# Mutating a Minibinder Against a VapC Toxin, One Step at a Time

The target is a type II toxin-antitoxin system VapC family toxin from Cyanophyceae.

Target sequence: MSIITKLELIVGCRNKQELDSLDKFLRQFSIIQLNAQISLKAEQLMGSYYLSHGLLIPDALIAATAIENQIPLLSKNQRDYRFISELNLLKYP

Starting minibinder sequence: QQQQEREAVRRMFFRELDRVEREEAEGPADRRLVERVRGEVYHQMGSQSPASAARLVPEAPPILRMVLRRRRERRRQ

Computed backbone of the complex, before any changes:
Amino acid sequence: MSIITKLELIVGCRNKQELDSLDKFLRQFSIIQLNAQISLKAEQLMGSYYLSHGLLIPDALIAATAIENQIPLLSKNQRDYRFISELNLLKYP
Amino acid sequence: QQQQEREAVRRMFFRELDRVEREEAEGPADRRLVERVRGEVYHQMGSQSPASAARLVPEAPPILRMVLRRRRERRRQ
């Protein structure tokens, strides 16, 4: 799981109790941290796709994480990521 | 046979998250968050036994409902 996704879930918590519940659920996942290579890839993606496709910063970081770790990204809405040629984008049923 | 059981667990999980999305999500940002959690849980299930994967099915929906409800509350303030 990208650290970006974890942070977006954390922002949804109101109090310590909810944060503890989230943390308990998230222990099942490996959290992929940002690093310099992911940061550089996200910069490249923003440079390539912001003007043409409106790529948002969180989505660039998530895509860069998947690319640099050689893992697929599952998406129901293929338009959000399909234009990123380096990304292994999987449909789900 | 484990593959068939795993796919059945995954389909049940997708149905539960579709319900959460319909009931709680508002706008593209909420739907993208559901999509990302769905993908992460789906991926995790692929590396587990069907029994271990089945334990994930009841855990994600309440978390997403909690988060999505809070996000909606903030938009309305």

Every structure and every outcome below was computed by a model, and none has been tested in the laboratory.

## Step 1: R71Q

For the binder in complex with the target, R71Q was predicted to be an affinity-neutral change from the template, here the starting design. R71 sits on the binder's third helix, where its long, positively charged side chain only grazed the target's E8. The shorter, uncharged glutamine made an equally light touch, this time on V11. With so little contact before or after, there was probably little to lose. The template kept R71.

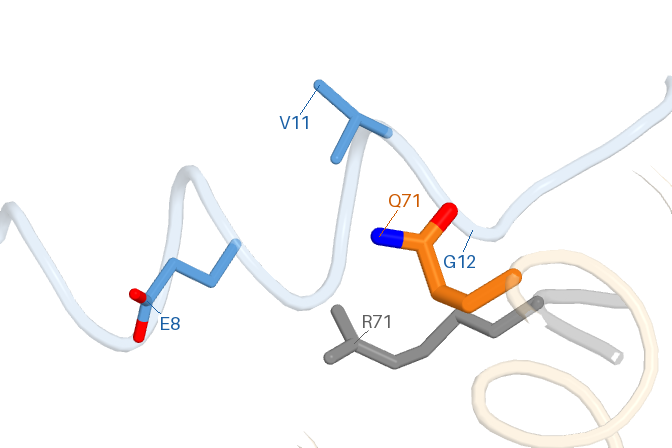
Close-up of R71Q near target residues E8, V11 and G12, with the old side chain in gray, the new one in orange and the target's residues in blue. These views use one predicted model apiece and draw its polar contacts as dashes; the text goes by what most predictions agree on, which may be fewer bonds.

## Step 2: R70F

In the R70F variant, the bond with the target was predicted to be stronger than in the template. R70, on helix 3, lay against the target's G12 and R14 and formed a salt bridge with E18, but its positive charge was also close to the positive charge of R14. Phenylalanine gave up the salt bridge and rested on G12, C13 and R14 instead. Removing the repulsion between two like charges, while adding a broad nonpolar surface, may have outweighed the lost bridge. F70 was carried forward into the template.

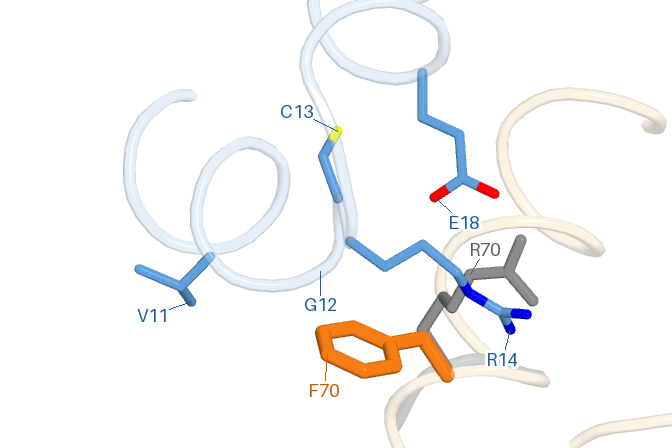
Close-up of R70F beside target residues V11, G12, C13, R14 and E18.

## Step 3: R38Q

The R38Q mutation seemed not to matter for predicted binding. R38, on the binder's second helix, packed against the target's Y92 and hydrogen-bonded to it, with its positive charge near that of K76. Glutamine is shorter and neutral, and it made only slight contact with K76 and Y92. Elsewhere, the binder's E40 gained contacts with the target's S2 and T5, which may have made up for the weaker hold on Y92. The template stayed as it was, with R38.

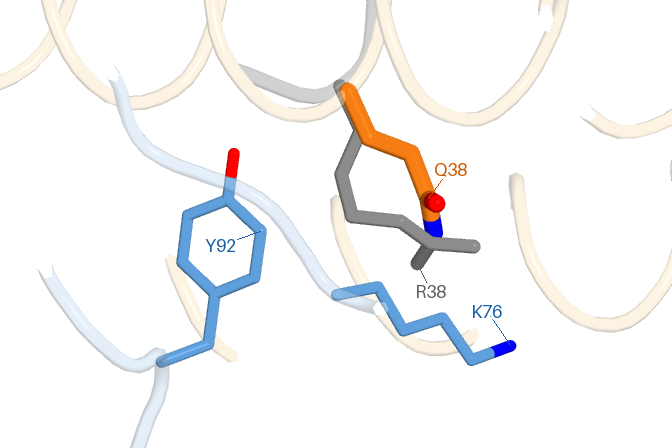
Close-up of R38Q with target residues K76 and Y92.

## Step 4: E35N

Set against the template, the E35N variant came out as equivalent in predicted affinity. E35, on helix 2, packed on the target's S75 and K76 and hydrogen-bonded to the backbone of K76. Asparagine, shorter and uncharged, kept only the packing on K76. The loss of a negative charge beside a lysine might have been expected to cost something, but the prediction showed no clear penalty, and the contacts don't explain why. E35 remained in the template.

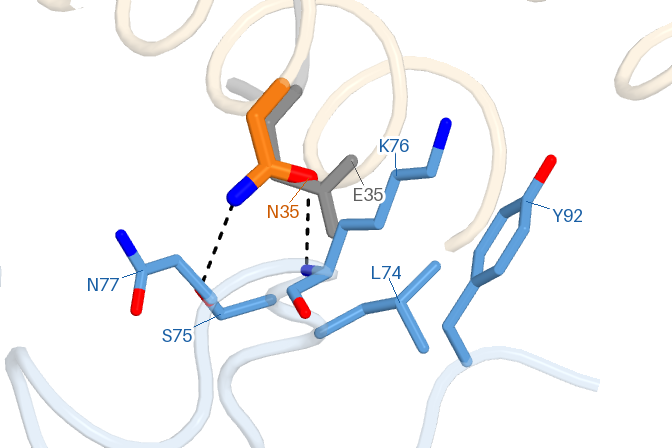
Close-up of E35N with target residues L74, S75, K76, N77 and Y92.

## Step 5: E59I + E73D

For the binder in complex with the target, E59I + E73D was predicted to be an affinity-neutral pair of mutations. Both positions are on helix 3. E59 packed on the target's F25 and hydrogen-bonded to Q28; isoleucine kept the packing but lost the hydrogen bond. E73 formed a salt bridge with the target's R14, and aspartate, which has the same charge on a shorter side chain, kept it. The binder's V41 also gained contact with F25. Because the two mutations were made together, their separate effects can't be told apart. Neither was carried forward.

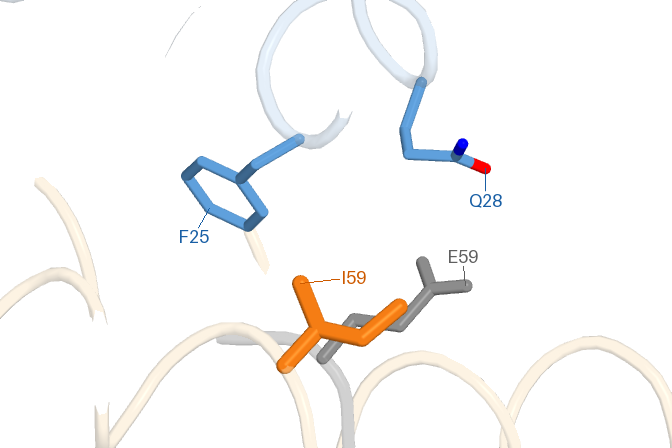
Close-up of E59I with target residues F25 and Q28.

## Step 6: R69L

In the R69L variant, the bond with the target was predicted to be weaker than in the template. R69, on helix 3, made only slight contact with the target's R14, and leucine did much the same. Farther away, on helix 2, R32 lost its packing on the target's D80 and R38 lost its hydrogen bond to Y92. Losing a like charge near R14 would not be expected to hurt, so the local contacts don't explain this result. The template kept R69.

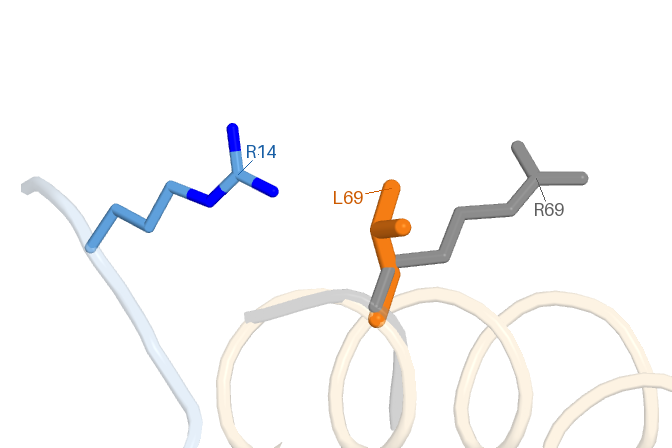
Close-up of R69L with target residue R14.

## Step 7: M66I

The M66I mutation seemed to hurt predicted binding. M66, on helix 3, packed against the target's E18, and so did the isoleucine that replaced it. Around it, the contacts were redistributed: the binder's I63 lost its packing on S21 and R38 its hydrogen bond to Y92, while other helix 2 residues gained contacts with Y92. Isoleucine is also nonpolar but is branched and less flexible, so it may have fitted this spot less well. M66 stayed in the template.

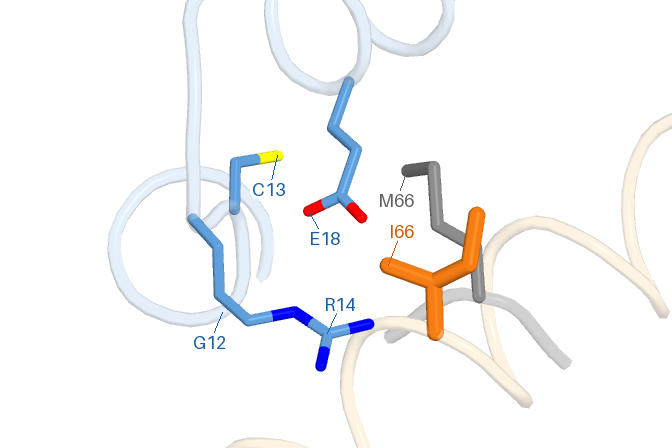
Close-up of M66I with target residues G12, C13, R14 and E18.

## Step 8: G27T

Set against the template, the G27T variant came out better in predicted affinity. G27 lies in a binder loop, and neither glycine nor threonine made any lasting contact with the target, so any effect must have been indirect. On helix 2, R36 exchanged its salt bridges with the target's E8 and D59 for a hydrogen bond to the backbone of L74, while G39 and Y42 gained contacts with Y92. Glycine is the most flexible residue, so threonine may have steadied the loop. T27 was carried forward, joining F70 in the template.

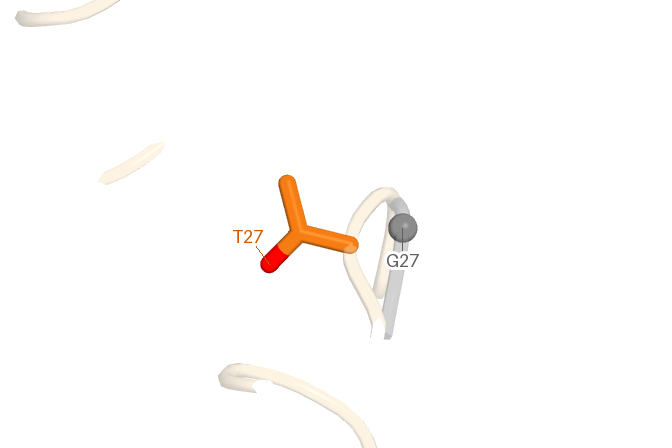
Close-up of G27T, where no target residue is close enough to be drawn.

## Step 9: E59M

For the binder in complex with the target, E59M was predicted to be an affinity-neutral change. E59 again packed on the target's F25 and hydrogen-bonded to Q28. Methionine, long and nonpolar, packed on K24 and F25 but made no hydrogen bond. Two binder residues on helix 2, V37 and V41, also gained contact with F25, while R36 lost its packing on I62. The added nonpolar contact may have roughly balanced the lost polar one. The template kept E59.

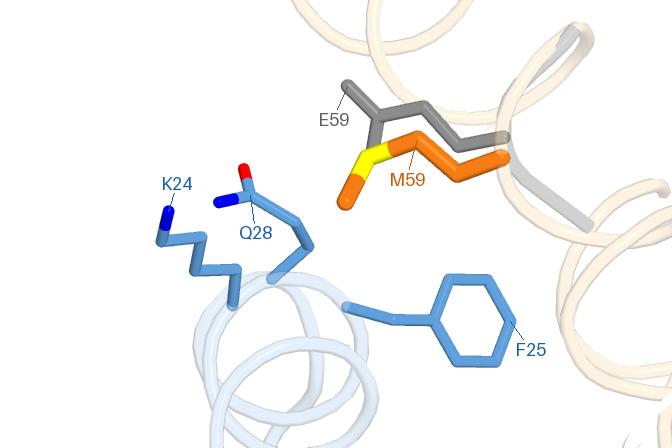
Close-up of E59M with target residues K24, F25 and Q28.

## Step 10: R38Q

In the R38Q variant, now built on a template with F70 and T27, the bond with the target was predicted to be weaker than in the template. R38 had packed on the target's Y92 despite lying near the like charge of K76. Glutamine lost Y92 and only brushed K76. Nearby, E35 lost its hydrogen bond to the backbone of K76 and G39 its backbone hydrogen bond to Y92, although R36 regained its salt bridges with E8 and D59. The same mutation was neutral in step 3, when E40 gained contacts that did not appear here, so its effect seems to depend on its surroundings. R38 was retained.

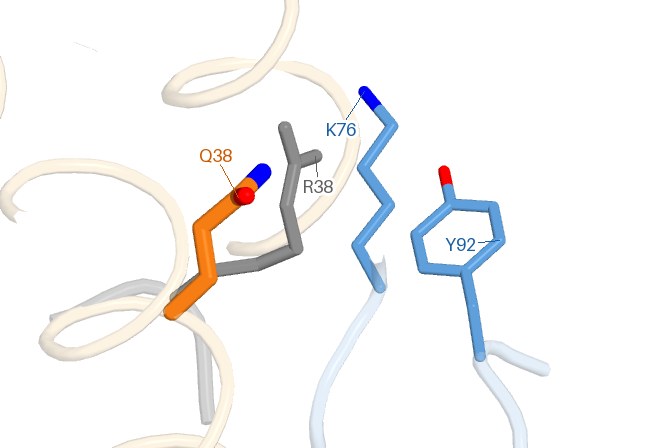
Close-up of R38Q with target residues K76 and Y92, in the template carrying F70 and T27.

## Step 11: V67H

The V67H mutation seemed to hurt predicted binding badly. V67, on helix 3, packed on the target's L9 and G12. Histidine kept that packing and even added hydrogen bonds to the backbone of E8 and G12. Other contacts were lost, including the packing of the binder's E40 on F29 and of I63 on S21. A larger, more polar ring may suit this close nonpolar spot poorly, but the listed contacts alone don't account for so large a drop. V67 stayed in the template.

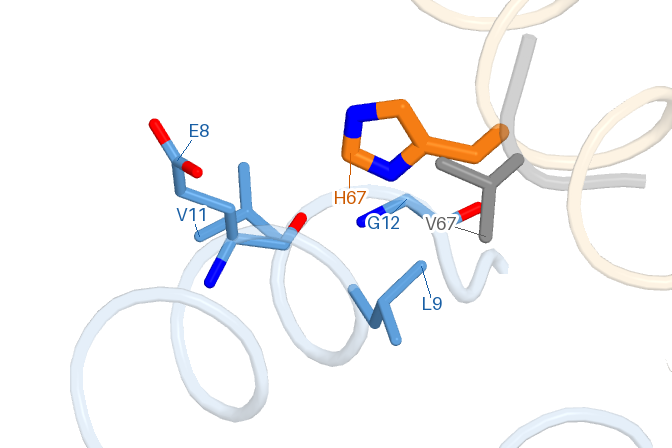
Close-up of V67H with target residues E8, L9, V11 and G12.

## Step 12: L64S

Set against the template, the L64S variant came out far worse in predicted affinity. L64, on helix 3, made only slight contact with the target's L9. With serine in its place, the model could no longer settle on a reliable arrangement of the two proteins, so there are no new contacts to compare. Since L64 did so little at the interface, its nonpolar side chain may matter more for holding the binder itself together, a role that small, polar serine would fill poorly. L64 remained in the template.

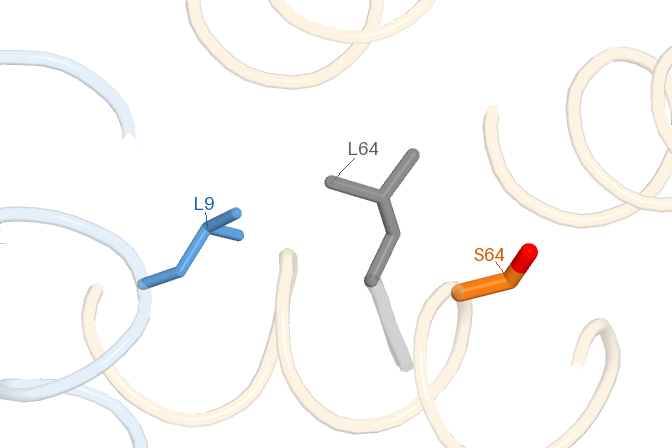
Close-up of L64S with target residue L9.

## Step 13: R71F

For the binder in complex with the target, R71F was predicted to be an affinity-reducing change. R71 had only grazed the target's E8, whereas phenylalanine packed on V11 and G12. That local gain came with losses on helix 2: R36 gave up its hydrogen bond to the backbone of L74, and G39 and Y42 lost their contacts with Y92, although R36 regained salt bridges with E8 and D59. The bulky ring may have disturbed the fit elsewhere, whereas the smaller glutamine of step 1 was tolerated. The template kept R71.

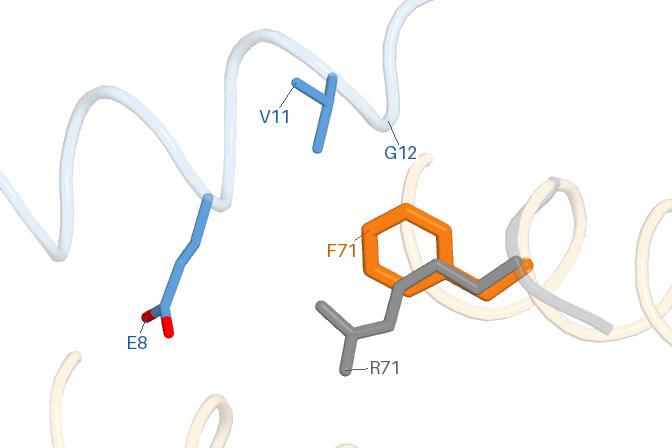
Close-up of R71F with target residues E8, V11 and G12.

## Step 14: A60E

In the A60E variant, the bond with the target was predicted to be much weaker than in the template. A60, on helix 3, packed its small, nonpolar side chain against the target's F25. With glutamate there, the model found no dependable placement of the binder, so the new contacts can't be read. A longer, charged side chain was probably both too large and too polar for a place so close to an aromatic ring. A60 stayed in the template.

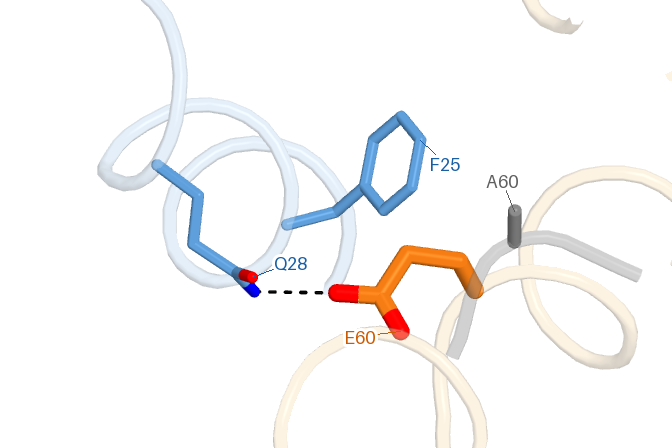
Close-up of A60E with target residues F25 and Q28.

## Step 15: F14N + E35R

Together, F14N + E35R seemed to hurt predicted binding. F14, on the binder's first helix, packed on the target's Y92; asparagine lost that aromatic contact and hydrogen-bonded to the backbone of P93. On helix 2, E35 had packed on S75 and K76 and hydrogen-bonded to Y92 and the K76 backbone. Arginine packed on N77 and formed a salt bridge with D80 instead. It also put a positive charge in a region that contains K76, which may have been unfavorable. The pair doesn't show which mutation did the harm, and neither was carried forward.

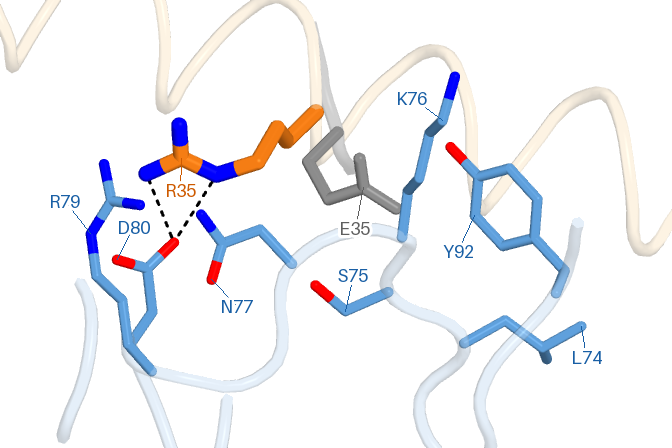
Close-up of E35R with target residues L74, S75, K76, N77, R79, D80 and Y92.

## Step 16: L56F + I63Y

Set against the template, the L56F + I63Y variant came out worse in predicted affinity. Both positions are on helix 3. L56 lightly touched the target's F25, Q28 and F29, and phenylalanine packed on all three more fully. I63 packed on S21, L22 and F25; tyrosine kept those contacts and added hydrogen bonds to S21. Elsewhere, the binder's E73 lost its salt bridge with R14, and L33 moved from L9 to E8. Two larger rings may have pushed the helix out of its best fit, but the contacts don't settle it, nor do they separate the two mutations. The template kept L56 and I63.

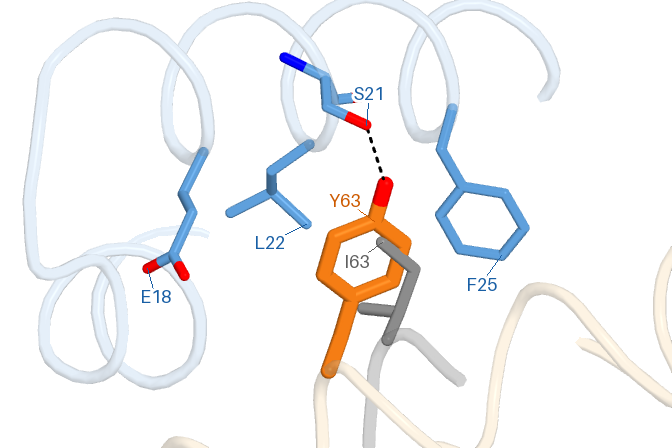
Close-up of I63Y with target residues E18, S21, L22 and F25.

## Step 17: E35D + E59M

For the binder in complex with the target, E35D + E59M was predicted to be an affinity-enhancing pair of mutations. On helix 2, D35 kept the packing on the target's S75 and K76 and the hydrogen bond to the K76 backbone, and it gained hydrogen bonds to S75 and N77 while losing the one to Y92. On helix 3, M59 packed on F25 and Q28. The binder's R10 and F14 also gained contact with P93. E59M alone had been neutral in step 9, on this same template, so the shorter acid at position 35 probably contributed, either by itself or in combination with M59. Both mutations were carried forward.

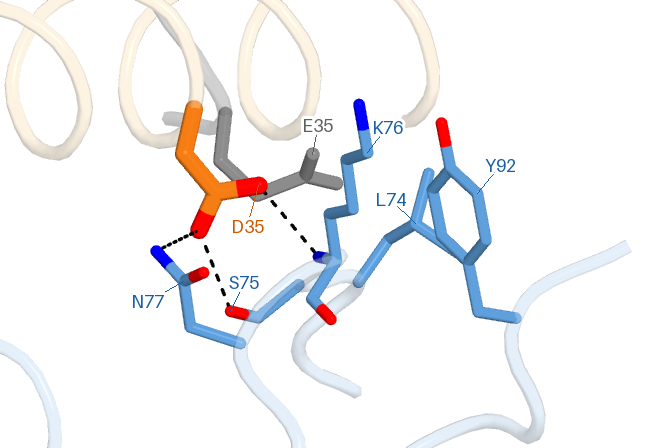
Close-up of E35D with target residues L74, S75, K76, N77 and Y92.

## Step 18: M59W + M66N

In the M59W + M66N variant, the bond with the target was predicted to be weaker than in the template. On helix 3, tryptophan at position 59 kept the contacts with the target's F25 and Q28 and added K24. At position 66, asparagine gave up methionine's packing on E18 and only skimmed G12 and R14. R10, F14 and V37 each lost a contact as well. The shorter, polar asparagine is a plausible cause, but the tryptophan can't be ruled out. The template kept both methionines.

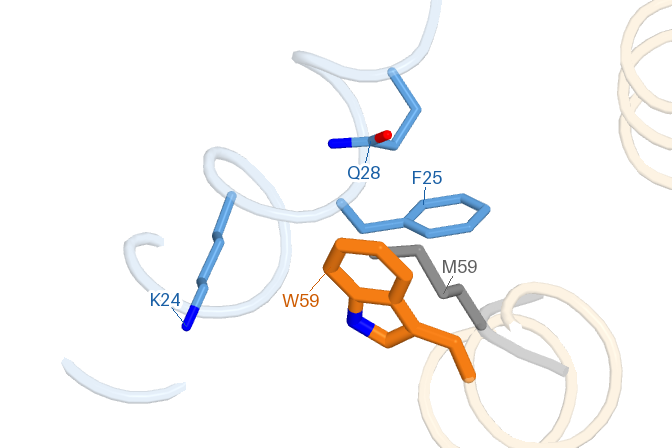
Close-up of M59W with target residues K24, F25 and Q28.

## Step 19: V37A + E40L

Together, V37A + E40L seemed to hurt predicted binding severely. Both positions are on helix 2. V37 packed on the target's L9 and F25, and the smaller alanine reached neither. E40 packed on M1 and hydrogen-bonded to the backbone of S2; leucine lost that hydrogen bond and packed on M1 and F29. One mutation removed nonpolar contact and the other a polar one, so either or both may have been responsible. The template kept V37 and E40, and it stands as the best design overall, predicted to bind far better than the starting one. It carries G27T, E35D, E59M and R70F.

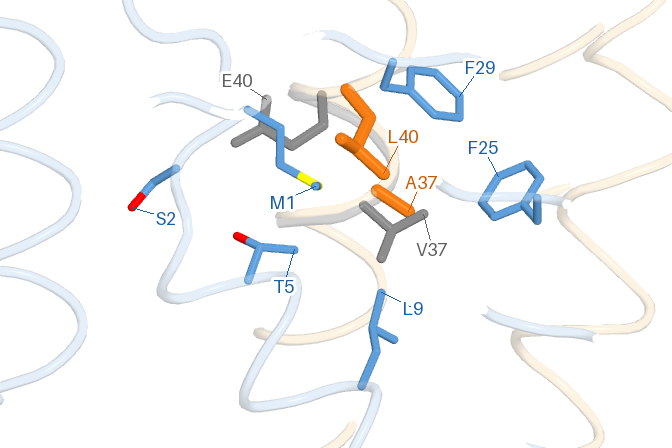
Close-up of V37A and E40L with target residues M1, S2, T5, L9, F25 and F29.

Final binder sequence: QQQQEREAVRRMFFRELDRVEREEAETPADRRLVDRVRGEVYHQMGSQSPASAARLVPMAPPILRMVLRFRRERRRQ

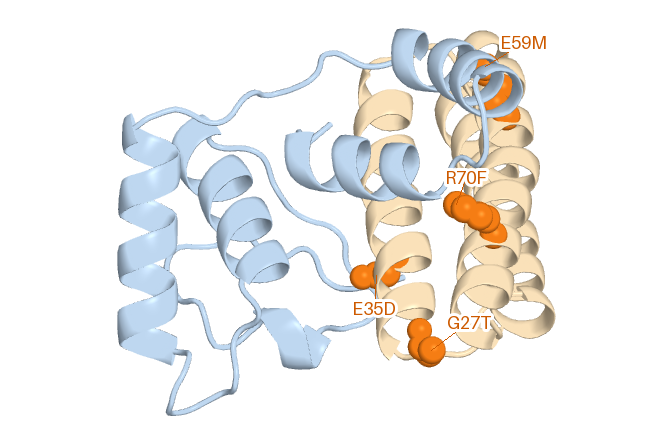
The whole final complex, with the target in pale blue, the binder in pale orange, and the side chains that differ from the start shown as orange spheres.

## What this target wants from a binder

The predictions favor a binder that lays two helices across the target, with nonpolar side chains at the center and charged or polar ones around them.

The center is the target's F25 and its neighbors L9, G12, S21 and L22. The binder's V37, V41, A60, I63 and V67 meet it. A60 should stay small and uncharged, and V67 should stay nonpolar. V37 and I63 are best left alone, although each was changed only alongside another mutation. Position 59 is more forgiving: glutamate and methionine ranked alike there, and isoleucine did no clear harm in a pair. M66 is worth keeping, since both variants that replaced it fared worse, one of them a pair.

Near R14, the predictions favor an aromatic side chain at position 70 over a second positive charge, with an acid at position 73 to pair with the arginine. Beside S75, K76 and N77, position 35 seems to suit a short acid, though aspartate was tried only with M59. Arginine there was part of a losing pair. R38 is the safer choice next to Y92, because glutamine was neutral in one template and harmful in another.

Some positions matter without touching the target much. The predictions favor threonine over glycine at loop position 27, leucine at 64 and arginine at 69, while position 71 accepts glutamine but not phenylalanine.

The main things to avoid are charge or extra bulk against F25, and judging a mutation by its own contacts alone. Several variants gained contacts where they were changed and were still predicted to bind less well.